The target was the archaeal DNA-binding transcriptional repressor ArsR: MLDKKLPMITRKRSPPPQTGEEKASCREDCREDGPCCEAENTLLRLYGDRSIARERCLRVCSQVKKIDEEQLTEEMRVFRALTDATRLKILRLLSDGELCIVELMLALKRPQSSISHNLSILEDAGLVKERKEGKWCRYRISDEAVYDMLNLAGRLKRK

The starting design was a 63-residue minibinder: MKRRNFNKLSEELREFLREILSDEEIDEIFSEEDNEEMLEQLEELFEEYGAEGFKRYIRRLQQ

The two are predicted to dock like this:
């Protein structure tokens, strides 16, 4: 059985005037074997319409360029800080109020350097805050959102 | 070497810690040397709560 060639969809549409002010178009920047040029050609084969394929390619490339790498880095710091059993236990303990390092040492049965190291990671990720009161350093969760993240993660495992 | 910091604690506090911790847990918690500030804070916390208050408090945290 021979397949018919896809019909040409002809739409009377003038190409818009090109503006050369910004390198937002993947087609204009495709000097190399980039995925952007390949994507437009693939979409052209799929839709049979250059205008549709180009519009979708430009939309995706524009959205990729809007990804904030600094934001992504900060989000990764948060998730990496949460990927440890000791740090999760610390956050659970702090949900009921402030604790000092010695209290955490006894609760988790770990030496001071272990507790201090993990608190430093949590603080750098913005998950806990230190409050100095004389010679005592007390820690608390930085925001109720921290507690909410832990609860949501537990619900995901329930099925 | 072992338990050098633990042996610096008052006898009353050491007896209390032996009631709530195993020997392995004590070795782990007090494995580091030269931590006099931590020892002072632990003594002050013990004095603040008293033996029975501190016992209830720590066991609640460990649940």
């Amino acid at each position: 059985m021979l397949d018919k060639k896809l019909p040409m969809i002809t739409r009377k549409r003038s190409p818009p005037p090109q503006t050369g002010e910004e390198k937002a178009s993947c087609r204009e920047d495709c000097r190399e074997d980039g995925p952007c040029c390949e994507a437009e050609n693939t979409l052209l084969r799929l839709y049979g319409d250059r205008s549709i394929a180009r519009e979708r390619c430009l939309r995706v490339c524009s959205q990729v360029k809007k990804i904030d790498e600094e934001q992504l880095t900060e989000e990764m710091r948060v998730f990496r800080a949460l990927t440890d059993a000791t740090r999760l236990k610390i956050l659970r303990l702090l949900s009921d109020g402030e604790l000092c390092i010695v209290e955490l040492m006894l609760a988790l049965k770990r030496p001071q350097s272990s507790i201090s190291h993990n608190l430093s990671i949590l603080e750098d990720a913005g998950l806990v805050k230190e409050r100095k009161e004389g010679k005592w350093c007390r820690y608390r969760i930085s925001d109720e959102a921290v507690y909410d993240m832990l609860n949501l993660a537990g619900r995901l495992k329930r099925k | 070497m072992k338990r050098r910091n633990f042996n610096k604690l008052s006898e009353e506090l050491r007896e209390f810690l032996r009631e709530i911790l195993s020997d392995e847990e004590i070795d782990e918690i007090f494995s580091e040397e030269d931590n006099e500030e931590m020892l002072e804070q632990l003594e002050e916390l013990f004095e603040e709560y008293g033996a029975e208050g501190f016992k209830r408090y720590i066991r609640r945290l460990q649940q």

The site on the target comprised helical residues Leu93, Val102, Glu103, Met105, Leu106, Ala107, Gln112 and Ser113, loop residues Leu99, Lys109, Arg110, Pro111 and Lys135, and Trp136 on a strand. The binder's third helix and neighboring loops lay along the stretch from Lys109 to Ser113, while its fourth and fifth helices covered the largely hydrophobic patch around Val102 and Leu106. All the structures and changes in binding described here were computed, not measured.

The first step was Glu32Asp, in the binder loop after the third helix. The glutamate had packed against target Pro111 and Ser113 and hydrogen-bonded to the serine's side chain and backbone. With the swap adopted, the target was predicted to be held more tightly. The aspartate gave up Pro111 but kept the serine contacts and added a hydrogen bond to the backbone of Gln112. The shorter side chain probably placed its carboxylate better against these backbone amides. Asp32 was carried forward.

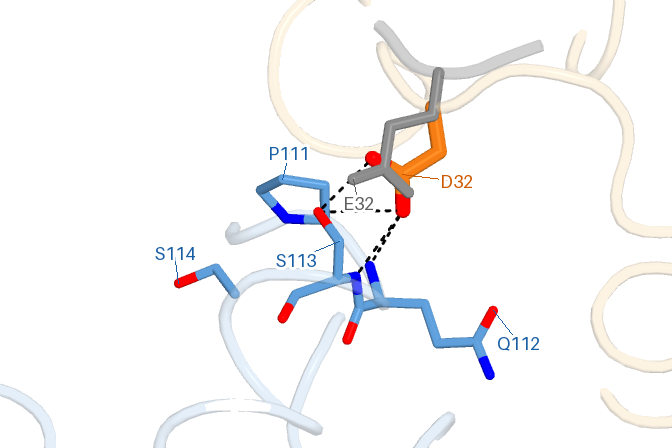
Glu32Asp beside target Pro111, Gln112, Ser113 and Ser114, with the old side chain in gray, the new one in orange and target residues in blue. Here and below, any dashes link polar atoms that lie close in one sampled model; a bond that most other predictions lack is treated as absent in the text.

Glu44Asp shortened another acid, this one on the fourth helix, where it formed a salt bridge with target Lys135 and leaned on Trp136. The predicted effect was a wash, and Glu44 stayed. The aspartate preserved both contacts, although binder Leu45 lost its packing on Val102 and Trp136. A flexible lysine can presumably reach an acid of either length.

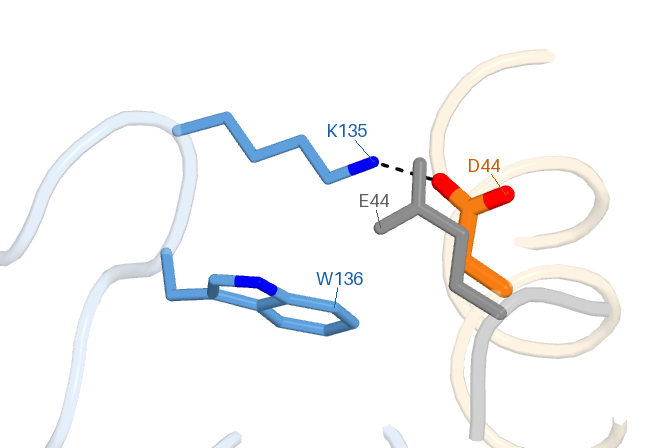
Glu44Asp with target Lys135 and Trp136.

Leu45Phe and Ile58Met came together. Leu45, on the fourth helix, had rested on target Val102 and Trp136, and Ile58, on the fifth, on Leu106. Modeling suggested that the binder lost affinity, and the pair was dropped. Phe45 met Glu103 and Trp136 but left Val102, while Met58 stayed on Leu106. Binder Leu42 also came off Leu106, and Gln62 off Ala107. The reshaped side chains may have disturbed the fit over the hydrophobic patch, though neither could be blamed alone.

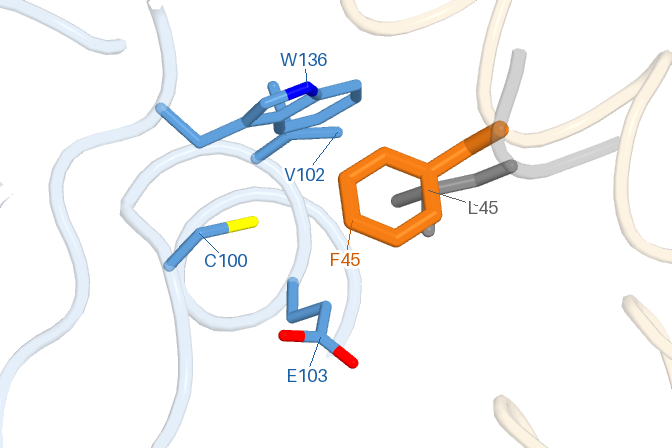
Leu45Phe with target Cys100, Val102, Glu103 and Trp136.

The next step combined Glu25Asp, at the third helix's salt bridge to target Lys109, with Ile58Gly, at the contact with Leu106. Predicted binding strength was lower than for the best design so far, so neither was kept. Asp25 retained the salt bridge, but Gly58 made no lasting contact, and binder Leu45, Leu61 and Gln62 each lost an interaction. Glycine both removes a hydrophobic side chain and tends to weaken a helix, making it the likelier culprit, although it was not tested alone.

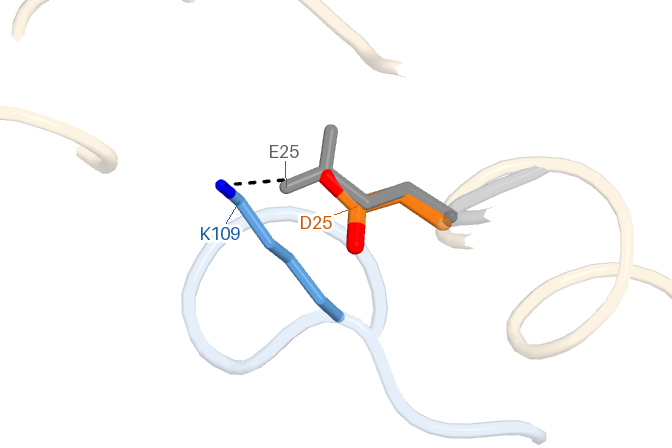
Glu25Asp with target Lys109.

Asn35Leu replaced a binder loop residue that hydrogen-bonded to target Gln112. When it was introduced, computed binding held steady, and Asn35 remained. Leucine, whose side chain cannot make that bond, only grazed Gln112. Binder Met38 gained contact with Val102 as Gln41 and Leu45 lost it. The hydrogen bond was perhaps worth little because water could satisfy the same groups.

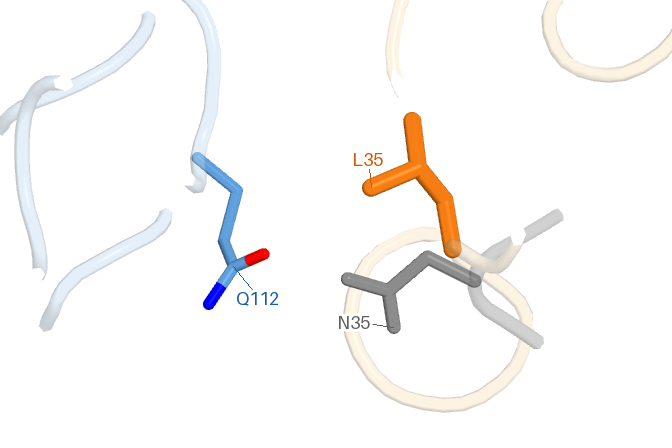
Asn35Leu with target Gln112.

Ile29Val and Leu42Met were then made together. Ile29, on the third helix, had packed against target Lys109, and Leu42, on the fourth, against Val102 and Leu106. With both in place, the model had the target held more tightly, and both were carried forward. Val29 touched Arg110 as well as Lys109, and Met42 kept the leucine's two partners, while binder Gln41 lost a contact with Val102. The smaller valine may have let the helix settle against the target loop, or the flexible methionine may have fitted the patch better; the step could not separate the two.

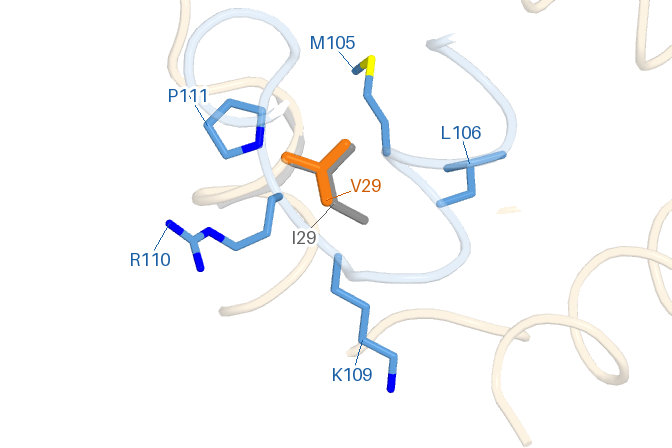
Ile29Val with target Met105, Leu106, Lys109, Arg110 and Pro111.

Val29Glu changed that valine beside target Lys109 and Arg110, and was paired with Glu40Arg, at a fourth-helix residue that just brushed Lys135. The prediction was a large impairment, and both were discarded. Glu29 actually added packing on Met105 and a hydrogen bond to the Arg110 backbone, but binder Glu28 lost Pro111. Arg40 brought positive charge close to Lys135, and the salt bridge from Glu44 to that lysine disappeared. Charge repulsion, the cost of partly burying a carboxylate, or both could have outweighed the new contacts.

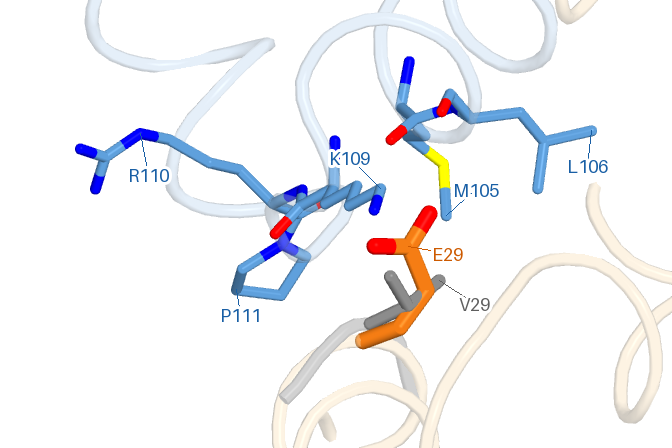
Val29Glu with target Met105, Leu106, Lys109, Arg110 and Pro111.

Met38Gln altered a fourth-helix residue that lay on target Met105. Modeling suggested that the binder retained its affinity, and the methionine stayed. The glutamine touched Val102 and Gln112 in addition to Met105. Its wider reach may have been offset by putting a polar amide against hydrophobic side chains.

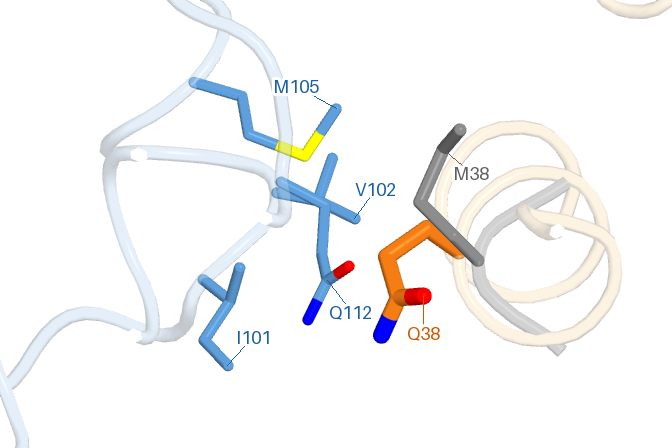
Met38Gln with target Ile101, Val102, Met105 and Gln112.

Ser31Lys lengthened a binder loop residue that scarcely reached target Pro111. Computed binding strength was level with that of the best design so far, which kept its serine. The lysine did pack on Pro111, while binder Met42 lost contact with Leu106. A mobile side chain resting on the rim of the site probably contributed little.

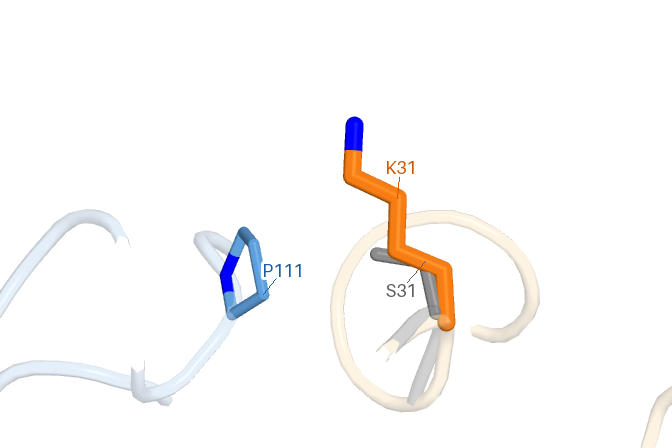
Ser31Lys with target Pro111.

Glu40Gln removed the charge from the binder residue that lightly touched target Lys135. When it was introduced, predicted binding held steady, and the swap was not kept. Gln40 had no persistent contact with the target. The negative charge thus seemed dispensable, so any harm from the earlier arginine more likely came from adding a positive charge than from losing the acid.

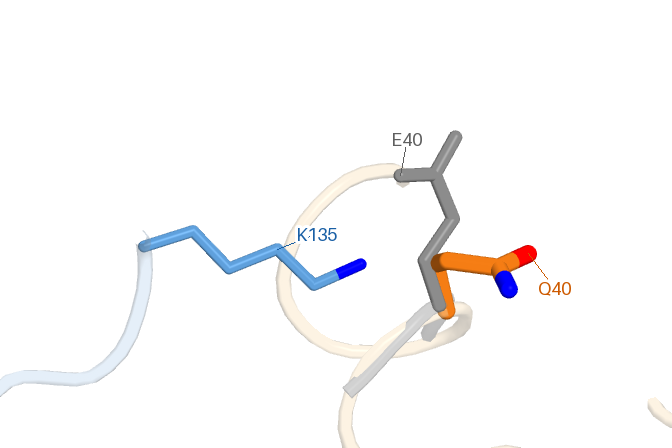
Glu40Gln with target Lys135.

Phe16Ala removed an aromatic ring from the binder's second helix, at a position with no stable contact with the target. With this swap, the target was expected to be held more tightly, and Ala16 joined the best design so far. The alanine made no contact either, and no other contact was gained or lost, so the interface did not explain the result. A subtle change in how the binder's own helices packed is one possibility.

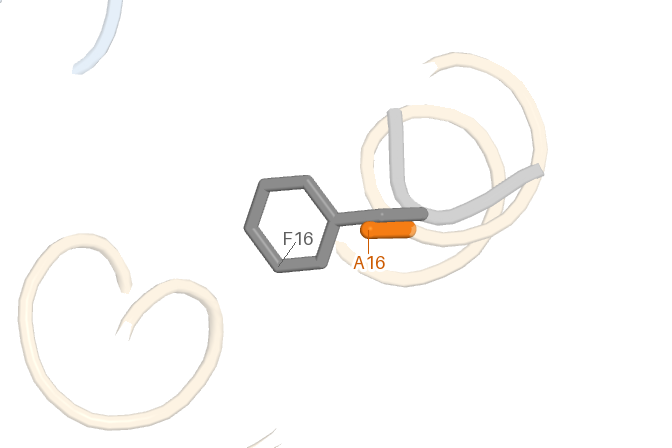
Phe16Ala, with no target residue close enough to be drawn.

Ser31Lys and Met38Gln were then combined on the Ala16 background, replacing the serine near target Pro111 and the methionine on Met105. The modeled result was a wash, and neither was adopted. Lys31 again packed on Pro111 and Gln38 on Val102, Met105 and Gln112, while binder Asn35 lost its hydrogen bond to Gln112. Two swaps that had each been neutral showed no sign of helping one another.

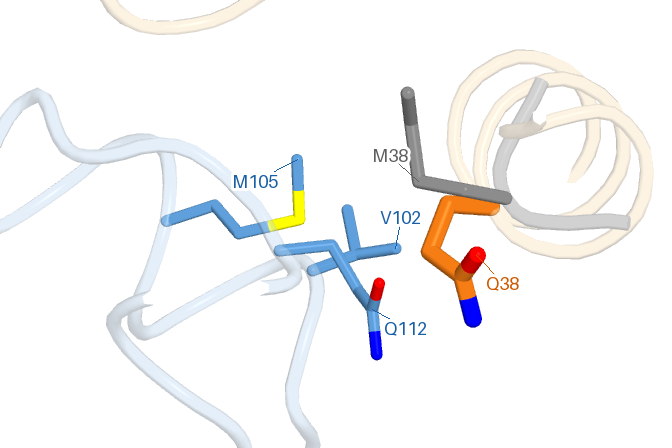
Met38Gln, made alongside Ser31Lys, with target Val102, Met105 and Gln112.

Met38Gln was also tried alone on this background, again at the contact with target Met105. Modeling indicated that affinity was retained, and Met38 stayed. The glutamine found the same three partners, and the bond from binder Asn35 to Gln112 was again lost, so that loss did not require Lys31. As with Asn35Leu, the bond appeared expendable.

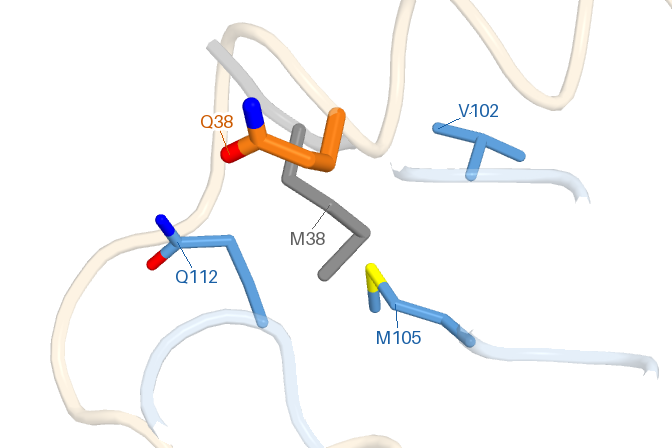
Met38Gln with target Val102, Met105 and Gln112.

Tyr57His changed a fifth-helix residue that both packed against and hydrogen-bonded to target Glu103. The variant's predicted binding strength matched that of the best design so far, and the tyrosine was retained. Histidine kept the hydrogen bond but not the packing, while binder Leu61 gained contacts with Leu93 and Glu103. Either ring can donate a hydrogen bond to a carboxylate, which may be why they were interchangeable.

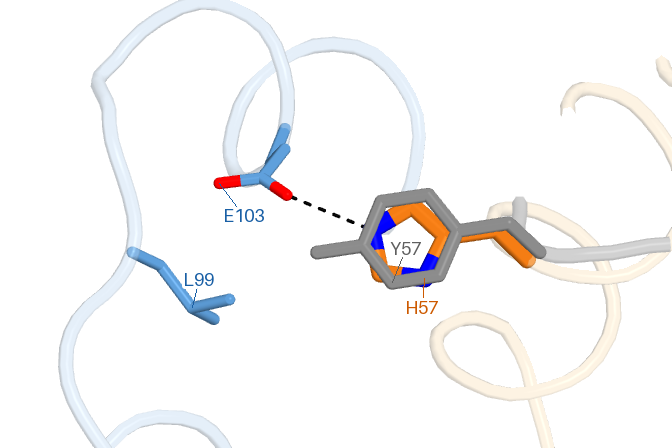
Tyr57His with target Leu99 and Glu103.

Ser31Lys and Tyr57His were next paired, changing the binder's light touch on target Pro111 and its hydrogen-bond donor to Glu103. With both introduced, computed binding held steady, and neither was carried forward. Lys31 packed on Pro111, and His57 this time both bonded to and packed on Glu103. Binder Leu61 gained Leu93, while Asp32 lost its packing on Ser113 but not its hydrogen bonds. These small exchanges apparently amounted to little.

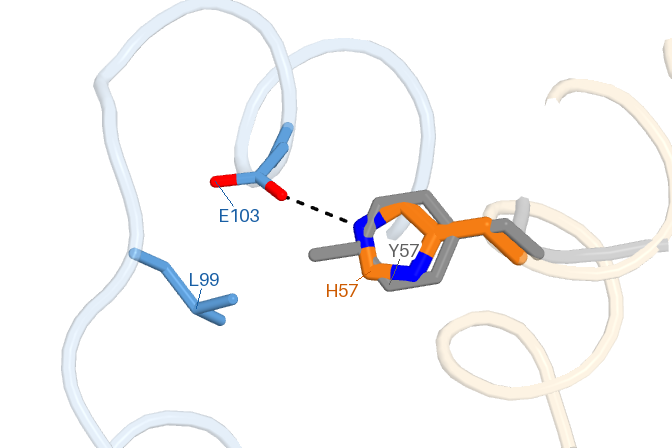
Tyr57His, made alongside Ser31Lys, with target Leu99 and Glu103.

Glu25Arg and Val29Ala both fell on the third helix, where the glutamate formed a salt bridge with target Lys109 and the valine packed on Lys109 and Arg110. With these swaps, the target was predicted to be held more weakly, and both were dropped. Arg25 still lay against Lys109 but could not form the salt bridge, and Ala29 only skimmed the surrounding target residues. Binder Glu28 lost Pro111, although Met42 gained Met105. The reversed charge and the thinner packing were both plausible causes.

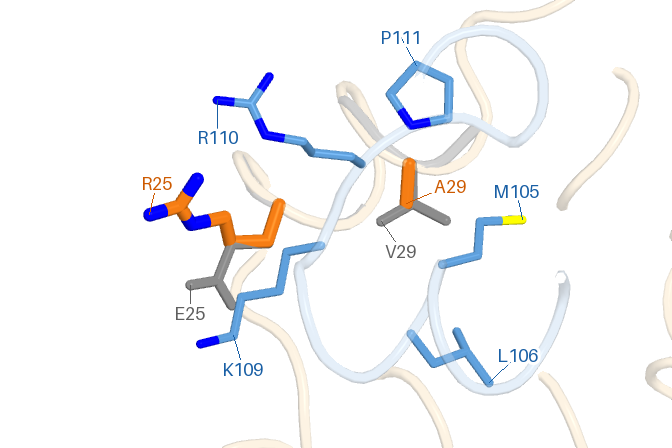
Glu25Arg and Val29Ala with target Met105, Leu106, Lys109, Arg110 and Pro111.

The best design overall carried Phe16Ala, Ile29Val, Glu32Asp and Leu42Met. It had a confidently modeled interface and was predicted to bind far better than the starting design: MKRRNFNKLSEELREALREILSDEEIDEVFSDEDNEEMLEQMEELFEEYGAEGFKRYIRRLQQ

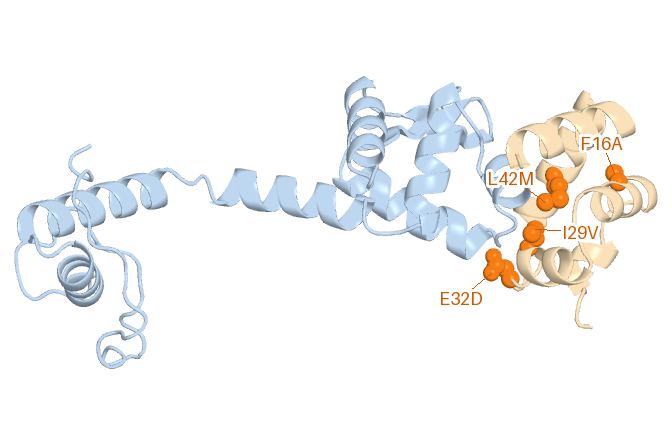
The whole final complex, with the target in pale blue, the binder in pale orange and the side chains that differ from the start as orange spheres.

Taken together, the predictions favored a binder with hydrophobic side chains over the target's central patch and acids around it. Binder Met42, Phe54 and Ile58 covered Leu106, with Met42 also on Val102, Met38 on Met105, and Leu61 on Leu99 and Ala107. Gln62 added a hydrogen bond to the Leu106 backbone. Along the target's Lys109 to Ser113 stretch, the preferred arrangement was an acid at binder position 25, a compact branched valine at 29, and a short aspartate at 32 to engage the Gln112 and Ser113 backbone. Position 44 accepted either acid opposite Lys135, and position 57 either tyrosine or histidine as a donor to Glu103. Away from the interface, alanine was favored over phenylalanine at 16, for reasons that remained unclear.

Positions 31, 35, 38 and 40 tolerated some change, and extra contacts there brought no predicted gain. The changes to avoid, with the caution that each was tried only as part of a pair, were arginine at 25 or 40 facing the target's lysines, glutamate or alanine at 29, phenylalanine at 45, and glycine or methionine in place of Ile58.